Scientist: The target is an ECF-subfamily RNA polymerase sigma-70 factor from Streptacidiphilus jiangxiensis: MNIPLPIAGAPRSPGAGAGRVSGRRARPGPAVERIADLLGRTAQGDAAAFAALYDVLVPDIWLAALAVCHDATTARKATEQVFVELWRAAPLLAAQPDCPVSRLLRLTHRVLRLHAEPPDSE

The starting design is a 94-residue minibinder: SEEELKEFKKYLKKVKKKLEKKIGKKVELDAEINEDGDYIITLKVGGNEKNITLPKDEDEDLRIESNDDDNDEPLLILLKDIMKFIFIIARASQ

Predicted complex (target, then binder):
């Protein structure tokens, strides 16, 4: 039962820059660029990228779930379901050229709506 | 309801100030009800405008319209605040 590791390309670091970037051009924030990159790698099945995406997003998703759900158990379940759906939908989300954060927001809303409402009340 | 919208607008003023401090740019952040009964959150930073529409029809997904798709950072920063608003008004609307 061997999971083949992807062969990493030769690391071509142009030097281990200390990251002292001052006076640089304005760019989209590093968090957005990181999310787009992590989402693309998640879409390729990179579990480490998915774990990093989780670490970046879970504080905000958790707080949103707590605001919506009646108890912490439901909020935890809803939070976990957001990430389950993110894993499953990552190829579709990454394939589209529009804002990845906007798509994340739509996904989060859909999941939380289902967990904020009572289940089947019949 | 109009009353809950007014309360949320007060919350958004506080969020606007926090966002301005964080990104160092002037921010417009407001919410309103359009003529169709949909709730609209408007976020503007510089020339970047995003409109988040929560349709009155609860079966429709929210819509996000942007005149500049390259700058999602303010939306990411506000993700939890936008979710809180959406679900507060959803409960108020039943």
């Amino acid at each position: 039962m061997n999971i083949p590791l992807p062969i990493a390309g030769a690391p071509r670091s142009p030097g281990a820059g200390a990251g002292r970037v001052s006076g640089r051009r304005a760019r989209p924030g590093p968090a957005v660029e990181r999310i787009a990159d992590l989402l693309g790698r998640t879409a390729q099945g990179d579990a480490a990228a998915f774990a990093a995406l989780y670490d970046v997003l879970v504080p905000d998703i958790w707080l949103a779930a707590l605001a919506v759900c009646h108890d912490a158990t439901t909020a935890r379940k809803a939070t976990e379901q957001v990430f389950v759906e993110l894993w499953r939908a990552a190829p579709l989300l990454a394939a589209q050229p529009d804002c990845p954060v906007s798509r994340l927001l739509r996904l989060t809303h859909r999941v939380l709506r289902l967990h904020a409402e009572p289940p089947d009340s019949e | 309801s109009e009353e809950e919208l007014k309360e949320f607008k007060k919350y958004l003023k506080k969020v606007k100030k926090k966002l301005e401090k964080k990104i160092g740019k002037k921010v417009e952040l407001d919410a309103e009800i359009n003529e169709d009964g949909d709730y609209i959150i408007t976020l503007k930073v510089g020339g970047n405008e995003k409109n988040i529409t929560l349709p009155k029809d609860e079966d429709e997904d929210l819509r996000i319209e942007s005149n500049d798709d390259d700058n999602d950072e303010p939306l990411l920063i506000l993700l939890k605040d936008i979710m809180k608003f959406i679900f507060i008004i959803a409960r108020a609307s039943q």

Where do they meet?

Colleague: On a mostly helical target surface, where nonpolar residues such as Val32, Ile35, Ala64, Val101 and Leu105 lie alongside Arg106, His109, Arg110 and Arg113. The binder presents its second helix, its fourth strand and an acidic loop. All structures and outcomes here are computed, not measured.

Scientist: Is Lys50Arg + Met83Gln likely to gain or lose affinity?

Colleague: It is predicted to lose heavily. The binder's Met83, on helix 2, rests against the target's Ala64, Leu105, Thr108 and His109, while Lys50, on strand 3, has no stable contact. No reliable pose emerges for the variant. A polar amide may suit that largely nonpolar patch poorly.

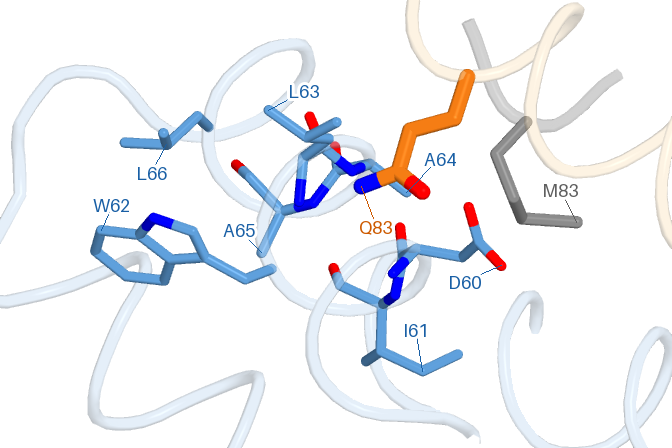
Met83Gln overlaid on the earlier pose near the target's Asp60, Leu63 and Ala64, with the old side chain gray, the new one orange and target residues blue. Each close-up shows one of several predicted models, with close polar atoms joined by dashes; a bond that most other predictions lack is treated as absent in the text.

Scientist: How would you rate Glu60Asp + Arg91Val?

Colleague: Harmful, by prediction. The binder's Arg91, near the end of helix 2, hydrogen-bonds to the target backbone at Ala67 and Val68, which a valine side chain cannot do. Loop residue Glu60 only grazes the target's Arg113. The lost bonds are a plausible cause, though the variant's placement is uncertain.

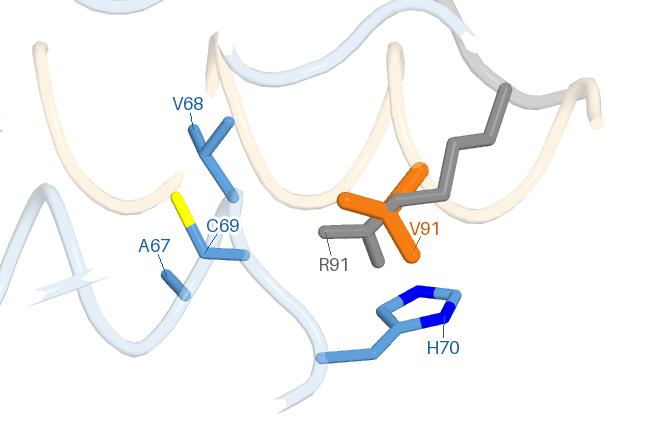
Arg91Val beside the target's Ala67 and Val68.

Scientist: With Asp59His + Asp69Gly, would binding suffer?

Colleague: Yes, predicted binding suffers badly, and the binder has no dependable placement. Both aspartates sit in loops and merely brush the target, Asp59 at Arg113 and Asp69 at Asp98 and Cys99. Such faint contacts don't explain the loss.

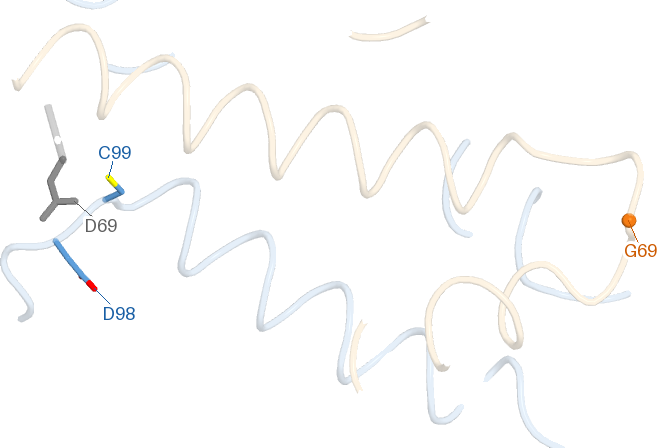
Asp69Gly overlaid on the earlier pose near the target's Asp98 and Cys99.

Scientist: What does Leu54His + Leu62Ser do to binding?

Colleague: Decline, and the predicted drop is large. The binder's Leu62 reaches from its loop to the target's Arg106 and His109; small, polar serine would probably cover them less well. Leu54, on strand 3, has no lasting target contact here, but replacing it could disturb the fold. The variant yields no clear pose.

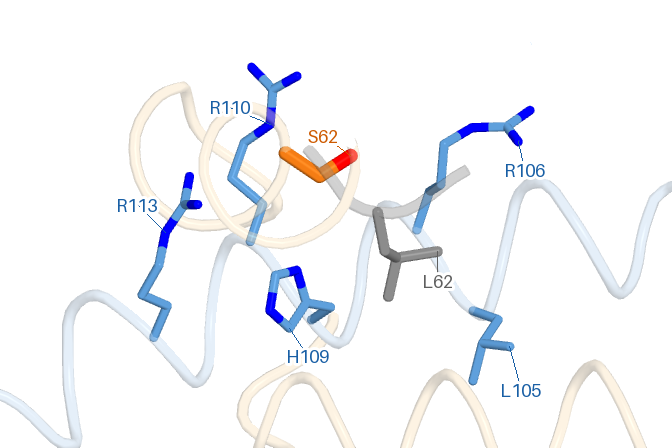
Leu62Ser overlaid on the earlier pose near the target's Arg106 and His109.

Scientist: Does Ile52Thr + Leu75Phe gain or lose affinity?

Colleague: A large loss is expected. The binder's Leu75, on helix 2, lies against the target's Val101 and Leu105, and a rigid ring may not fit where leucine does. Ile52, on strand 3, makes no consistent target contact. Without a trustworthy pose, a packing problem is only an inference.

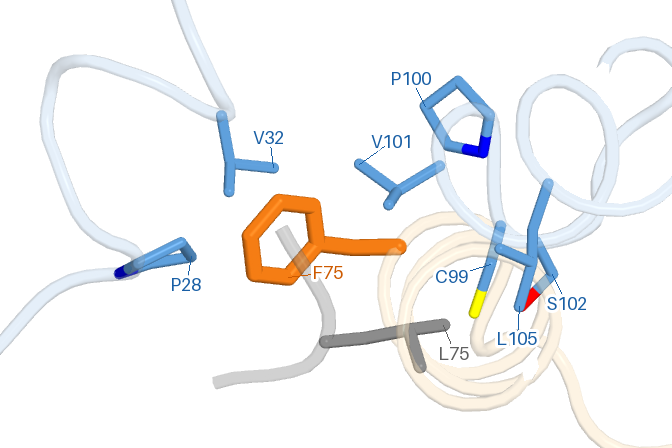
Leu75Phe overlaid on the earlier pose near the target's Val101 and Leu105.

Scientist: What is your rating of Ile64His + Glu73Ser?

Colleague: Very harmful, most likely. The binder's Ile64, on strand 4, touches the target's Ser102 and Leu105, and Glu73, on helix 2, touches Gly29 and Val32. Histidine makes the first position more polar and serine shortens the second. Either could explain why no convincing complex is modelled.

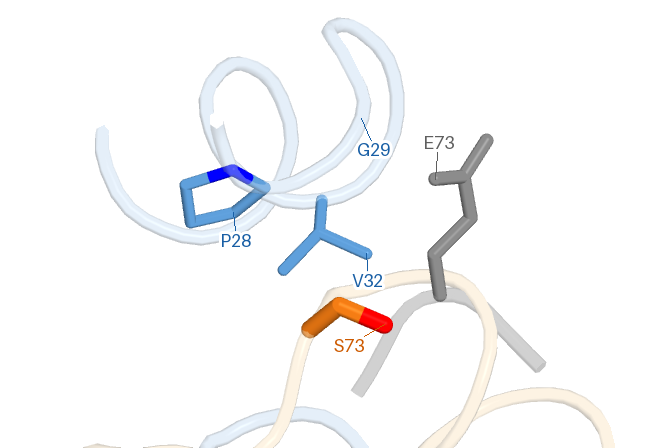
Glu73Ser overlaid on the earlier pose near the target's Gly29 and Val32.

Scientist: Would Asp72Glu + Met83Phe hurt binding?

Colleague: No, predicted binding improves, and this becomes the working design. On helix 2, the binder's Asp72 touches the target's Val32, Cys99 and Val101 and hydrogen-bonds to the Val101 backbone. Glutamate, one carbon longer, keeps all that, reaches Pro100, and adds hydrogen bonds to Ser102's backbone and side chain.

Phe83 retains methionine's contacts with the target's Ala64, Leu105 and Thr108 but gives up His109. The binder's Glu73 also gains hydrogen bonds to the target backbone at Ala31 and Val32. Longer reach and aromatic packing may both help, but their shares can't be separated.

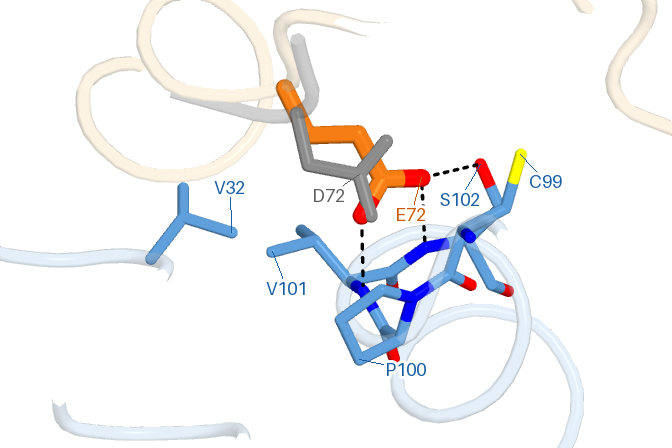
Asp72Glu beside the target's Cys99, Pro100, Val101 and Ser102.

Scientist: With those two carried forward, give me a verdict on Leu62Ile + Leu76Met.

Colleague: Decline, a steep one in the prediction. The binder's Leu62 now leans on the target's His109, while Leu76, on helix 2, nestles among Ala31, Val32, Ile35 and Val101. Both replacements stay hydrophobic, yet the pose becomes unreliable, suggesting that shape matters at one or both positions.

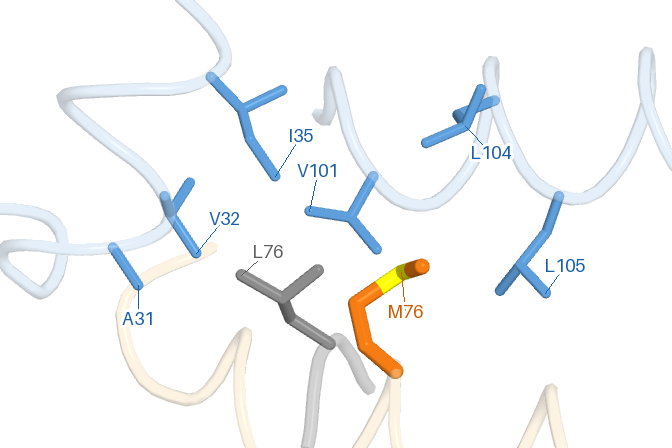
Leu76Met overlaid on the earlier pose near the target's Val32, Ile35 and Val101.

Scientist: Should Asp61Tyr + Glu73Asp raise or lower affinity?

Colleague: Lower it sharply, the predictions say, leaving no credible pose. In the working design, loop residue Asp61 forms salt bridges with the target's Arg110 and Arg113, and tyrosine lacks the charge for them. At binder position 73, aspartate keeps the charge but may fall short of the target backbone at Gly29, Ala31 and Val32.

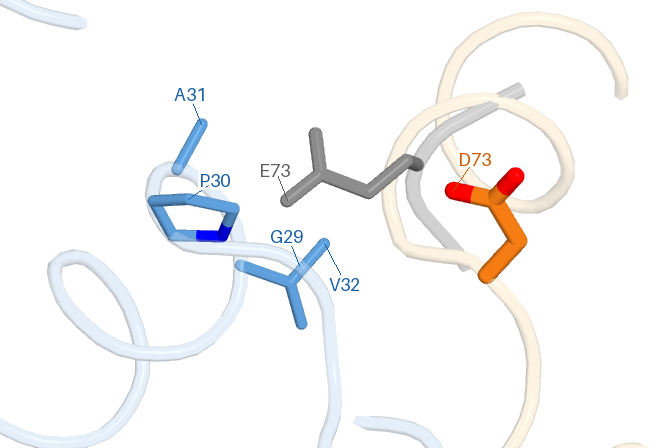
Glu73Asp overlaid on the earlier pose near the target's Gly29, Ala31 and Val32.

Scientist: How does Asp59Leu + Leu75Ile rate?

Colleague: Strongly harmful, as modelled, with the placement unresolved. The binder's Asp59 only skims the target's Arg113, while Leu75 contacts Leu105. Isoleucine branches closer to the backbone, so, like phenylalanine, it may fit poorly. Removing a loop charge could also contribute.

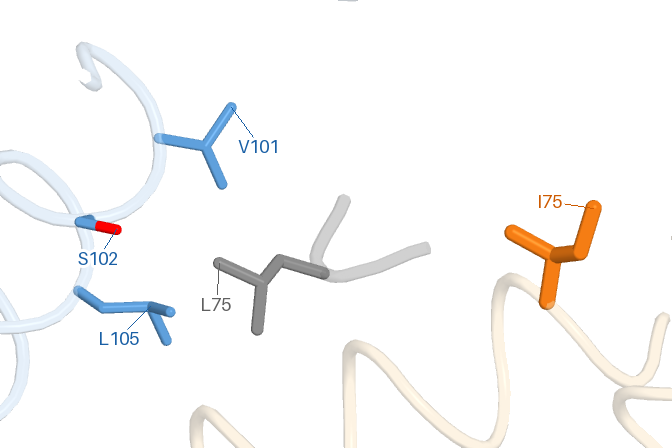
Leu75Ile overlaid on the earlier pose near the target's Val101, Ser102 and Leu105.

Scientist: If we make Leu62Phe + Phe83His, does binding suffer?

Colleague: Yes, it is expected to suffer greatly, and no firm pose is found. The binder's Phe83 covers the target's Ala64, Leu105 and Thr108. Histidine keeps a ring but is polar, so it may share glutamine's difficulty there. Phenylalanine at binder position 62 also puts more bulk where leucine meets the target's His109.

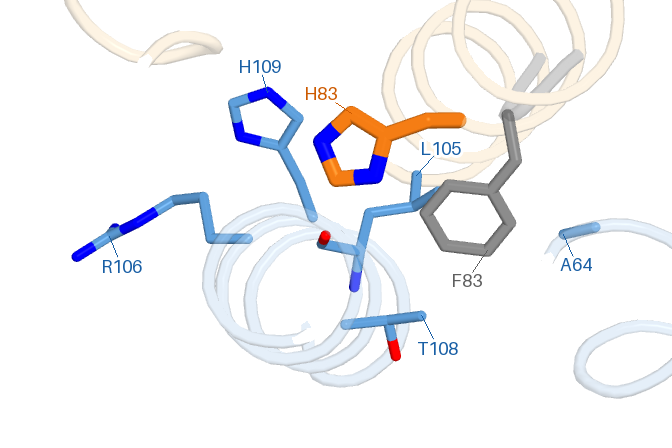
Phe83His overlaid on the earlier pose near the target's Ala64, Leu105 and Thr108.

Scientist: A verdict on Leu62Glu + Ile64Val?

Colleague: Decline, computed to be severe, with the pose in doubt. Glutamate might seem suited to the target's nearby arginines, but it replaces the binder's nonpolar contact with His109. Valine trims the side chain meeting the target's Ser102 and Leu105. Serine, isoleucine, phenylalanine and glutamate at binder position 62 all accompany predicted losses, hinting that leucine's shape matters, though each comes with another substitution.

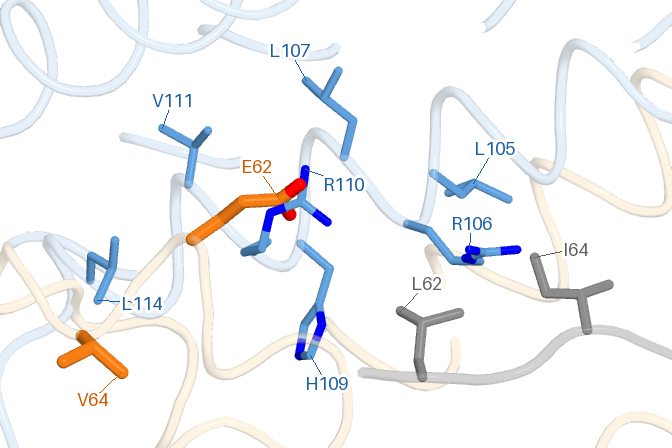
Leu62Glu + Ile64Val overlaid on the earlier pose near the target's Leu105, Arg106, His109 and Arg110.

Scientist: Is Glu60His + Phe87Ala likely to gain or lose affinity?

Colleague: It is predicted to gain a great deal, and it becomes the working design. The binder's Phe87, on helix 2, has only a glancing contact with the target's Val68 going into this step. Alanine instead sits against the target's Ala64. The binder's His60 just brushes the target's His109, whereas Glu60 made a backbone hydrogen bond with Arg113.

The pose shifts, and the binder's Phe83 picks up the target's Ile61. Meanwhile, the binder's Asp61 loses its salt bridge to Arg113, Glu72 its contact with Val32, and Glu73 its packing against Gly29. Removing a bulky ring may let the helix settle better, but neither substitution is tested alone.

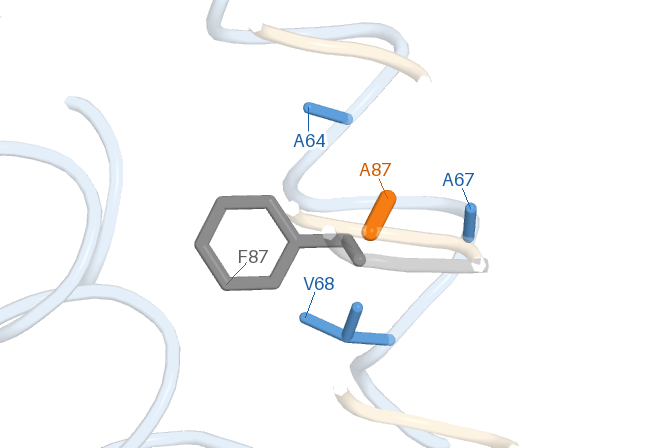
Phe87Ala near the target's Ala64, Ala67 and Val68, with the old binder overlaid on the new pose.

Scientist: Building on that, how would you rate Asn67Asp + Glu72Gly?

Colleague: Very harmful, in the prediction. Binder loop position 67 has no regular target contact either way. Glycine removes Glu72's hydrogen bonds to the target's Val101 and Ser102, leaving faint touches with Val32, Cys99 and Val101.

The binder shifts: Leu54 leaves the target's His109, Asp61 leaves Arg106 and Leu75 leaves Leu105. New contacts, including the binder's Asp61 with Arg113 and Phe83 with Ala64, apparently don't compensate. The glutamate looks like an anchor, although glycine may also weaken the helix.

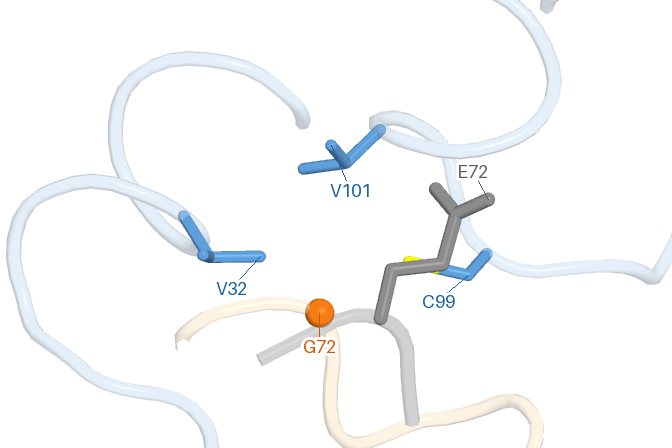
Glu72Gly near the target's Val32, Cys99 and Val101, with the old binder overlaid on the new pose.

Scientist: Would binding suffer with Asp59Asn + Leu79Ile?

Colleague: Yes, markedly, according to the prediction. The binder's Leu79, midway along helix 2, fits against the target's Ile35 and Leu105, and isoleucine's branching may spoil that fit. The variant has no secure pose to check. The binder's Asp59 lacks a steady target contact, yet all three replacements accompany losses, so an indirect role is possible.

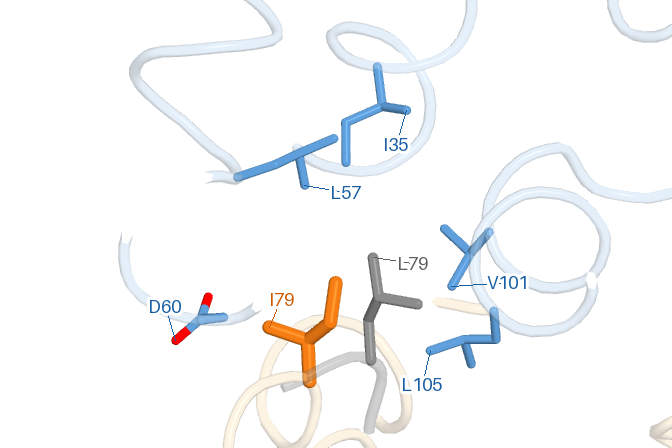
Leu79Ile beside the target's Ile35, Val101 and Leu105.

Scientist: And Lys56Arg + Asp61Glu?

Colleague: Decline, predicted to be large, although both charges are preserved. In the binder's loop, Lys56 makes a backbone hydrogen bond with the target's Arg113, and Asp61 lies against Arg106 and forms a salt bridge with Arg110. Neither replacement holds a stable contact. The binder's Leu54 also loses the target's His109, and Leu75 loses Leu105. This loop seems to need the right geometry as well as charge.

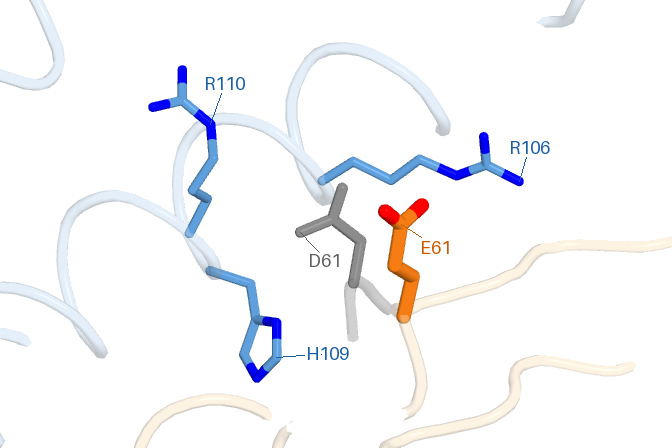
Asp61Glu beside the target's Arg106, His109 and Arg110.

Scientist: Which design is best overall?

Colleague: The one carrying Glu60His + Asp72Glu + Met83Phe + Phe87Ala. Its modelled interface is confident, and it is predicted to bind far better than the start: SEEELKEFKKYLKKVKKKLEKKIGKKVELDAEINEDGDYIITLKVGGNEKNITLPKDEDHDLRIESNDDDNEEPLLILLKDIFKFIAIIARASQ

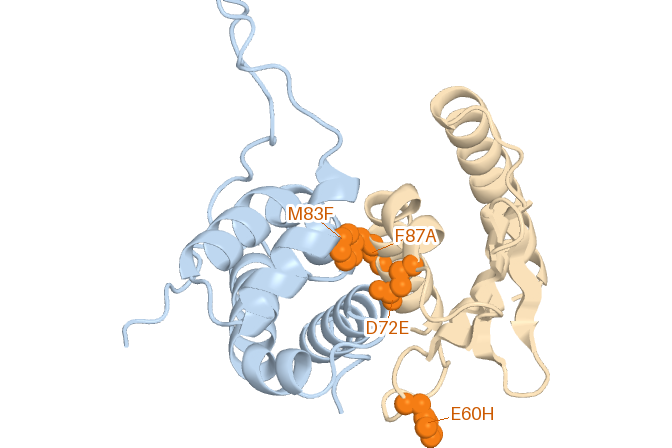
The final complex, with the target pale blue, the binder pale orange and side chains that differ from the start as orange spheres.

Scientist: So what does this target want from a binder?

Colleague: The predictions favor a nonpolar helix face: leucines at binder positions 75, 76 and 79 against the target's Val32, Ile35, Val101 and Leu105, phenylalanine at 83 against Ile61, Leu105 and Thr108, and a small residue at 87 against Ala64. At the helix's ends, they favor Glu72 bonding to the target's Val101 and Ser102, and Arg91 bonding to the Ala67 backbone.

Outside the helix, they favor the binder's Leu54 and Leu62 on the target's His109, Ile64 on Ser102, Asp61 paired with Arg110, and a loop whose backbone at 55 to 57 hydrogen-bonds with Arg113.

Since every step pairs substitutions, single-position preferences remain inferences. Still, the predictions argue against polar residues at binder position 83, glycine at 72, and seemingly conservative swaps of the interface leucines or Asp61.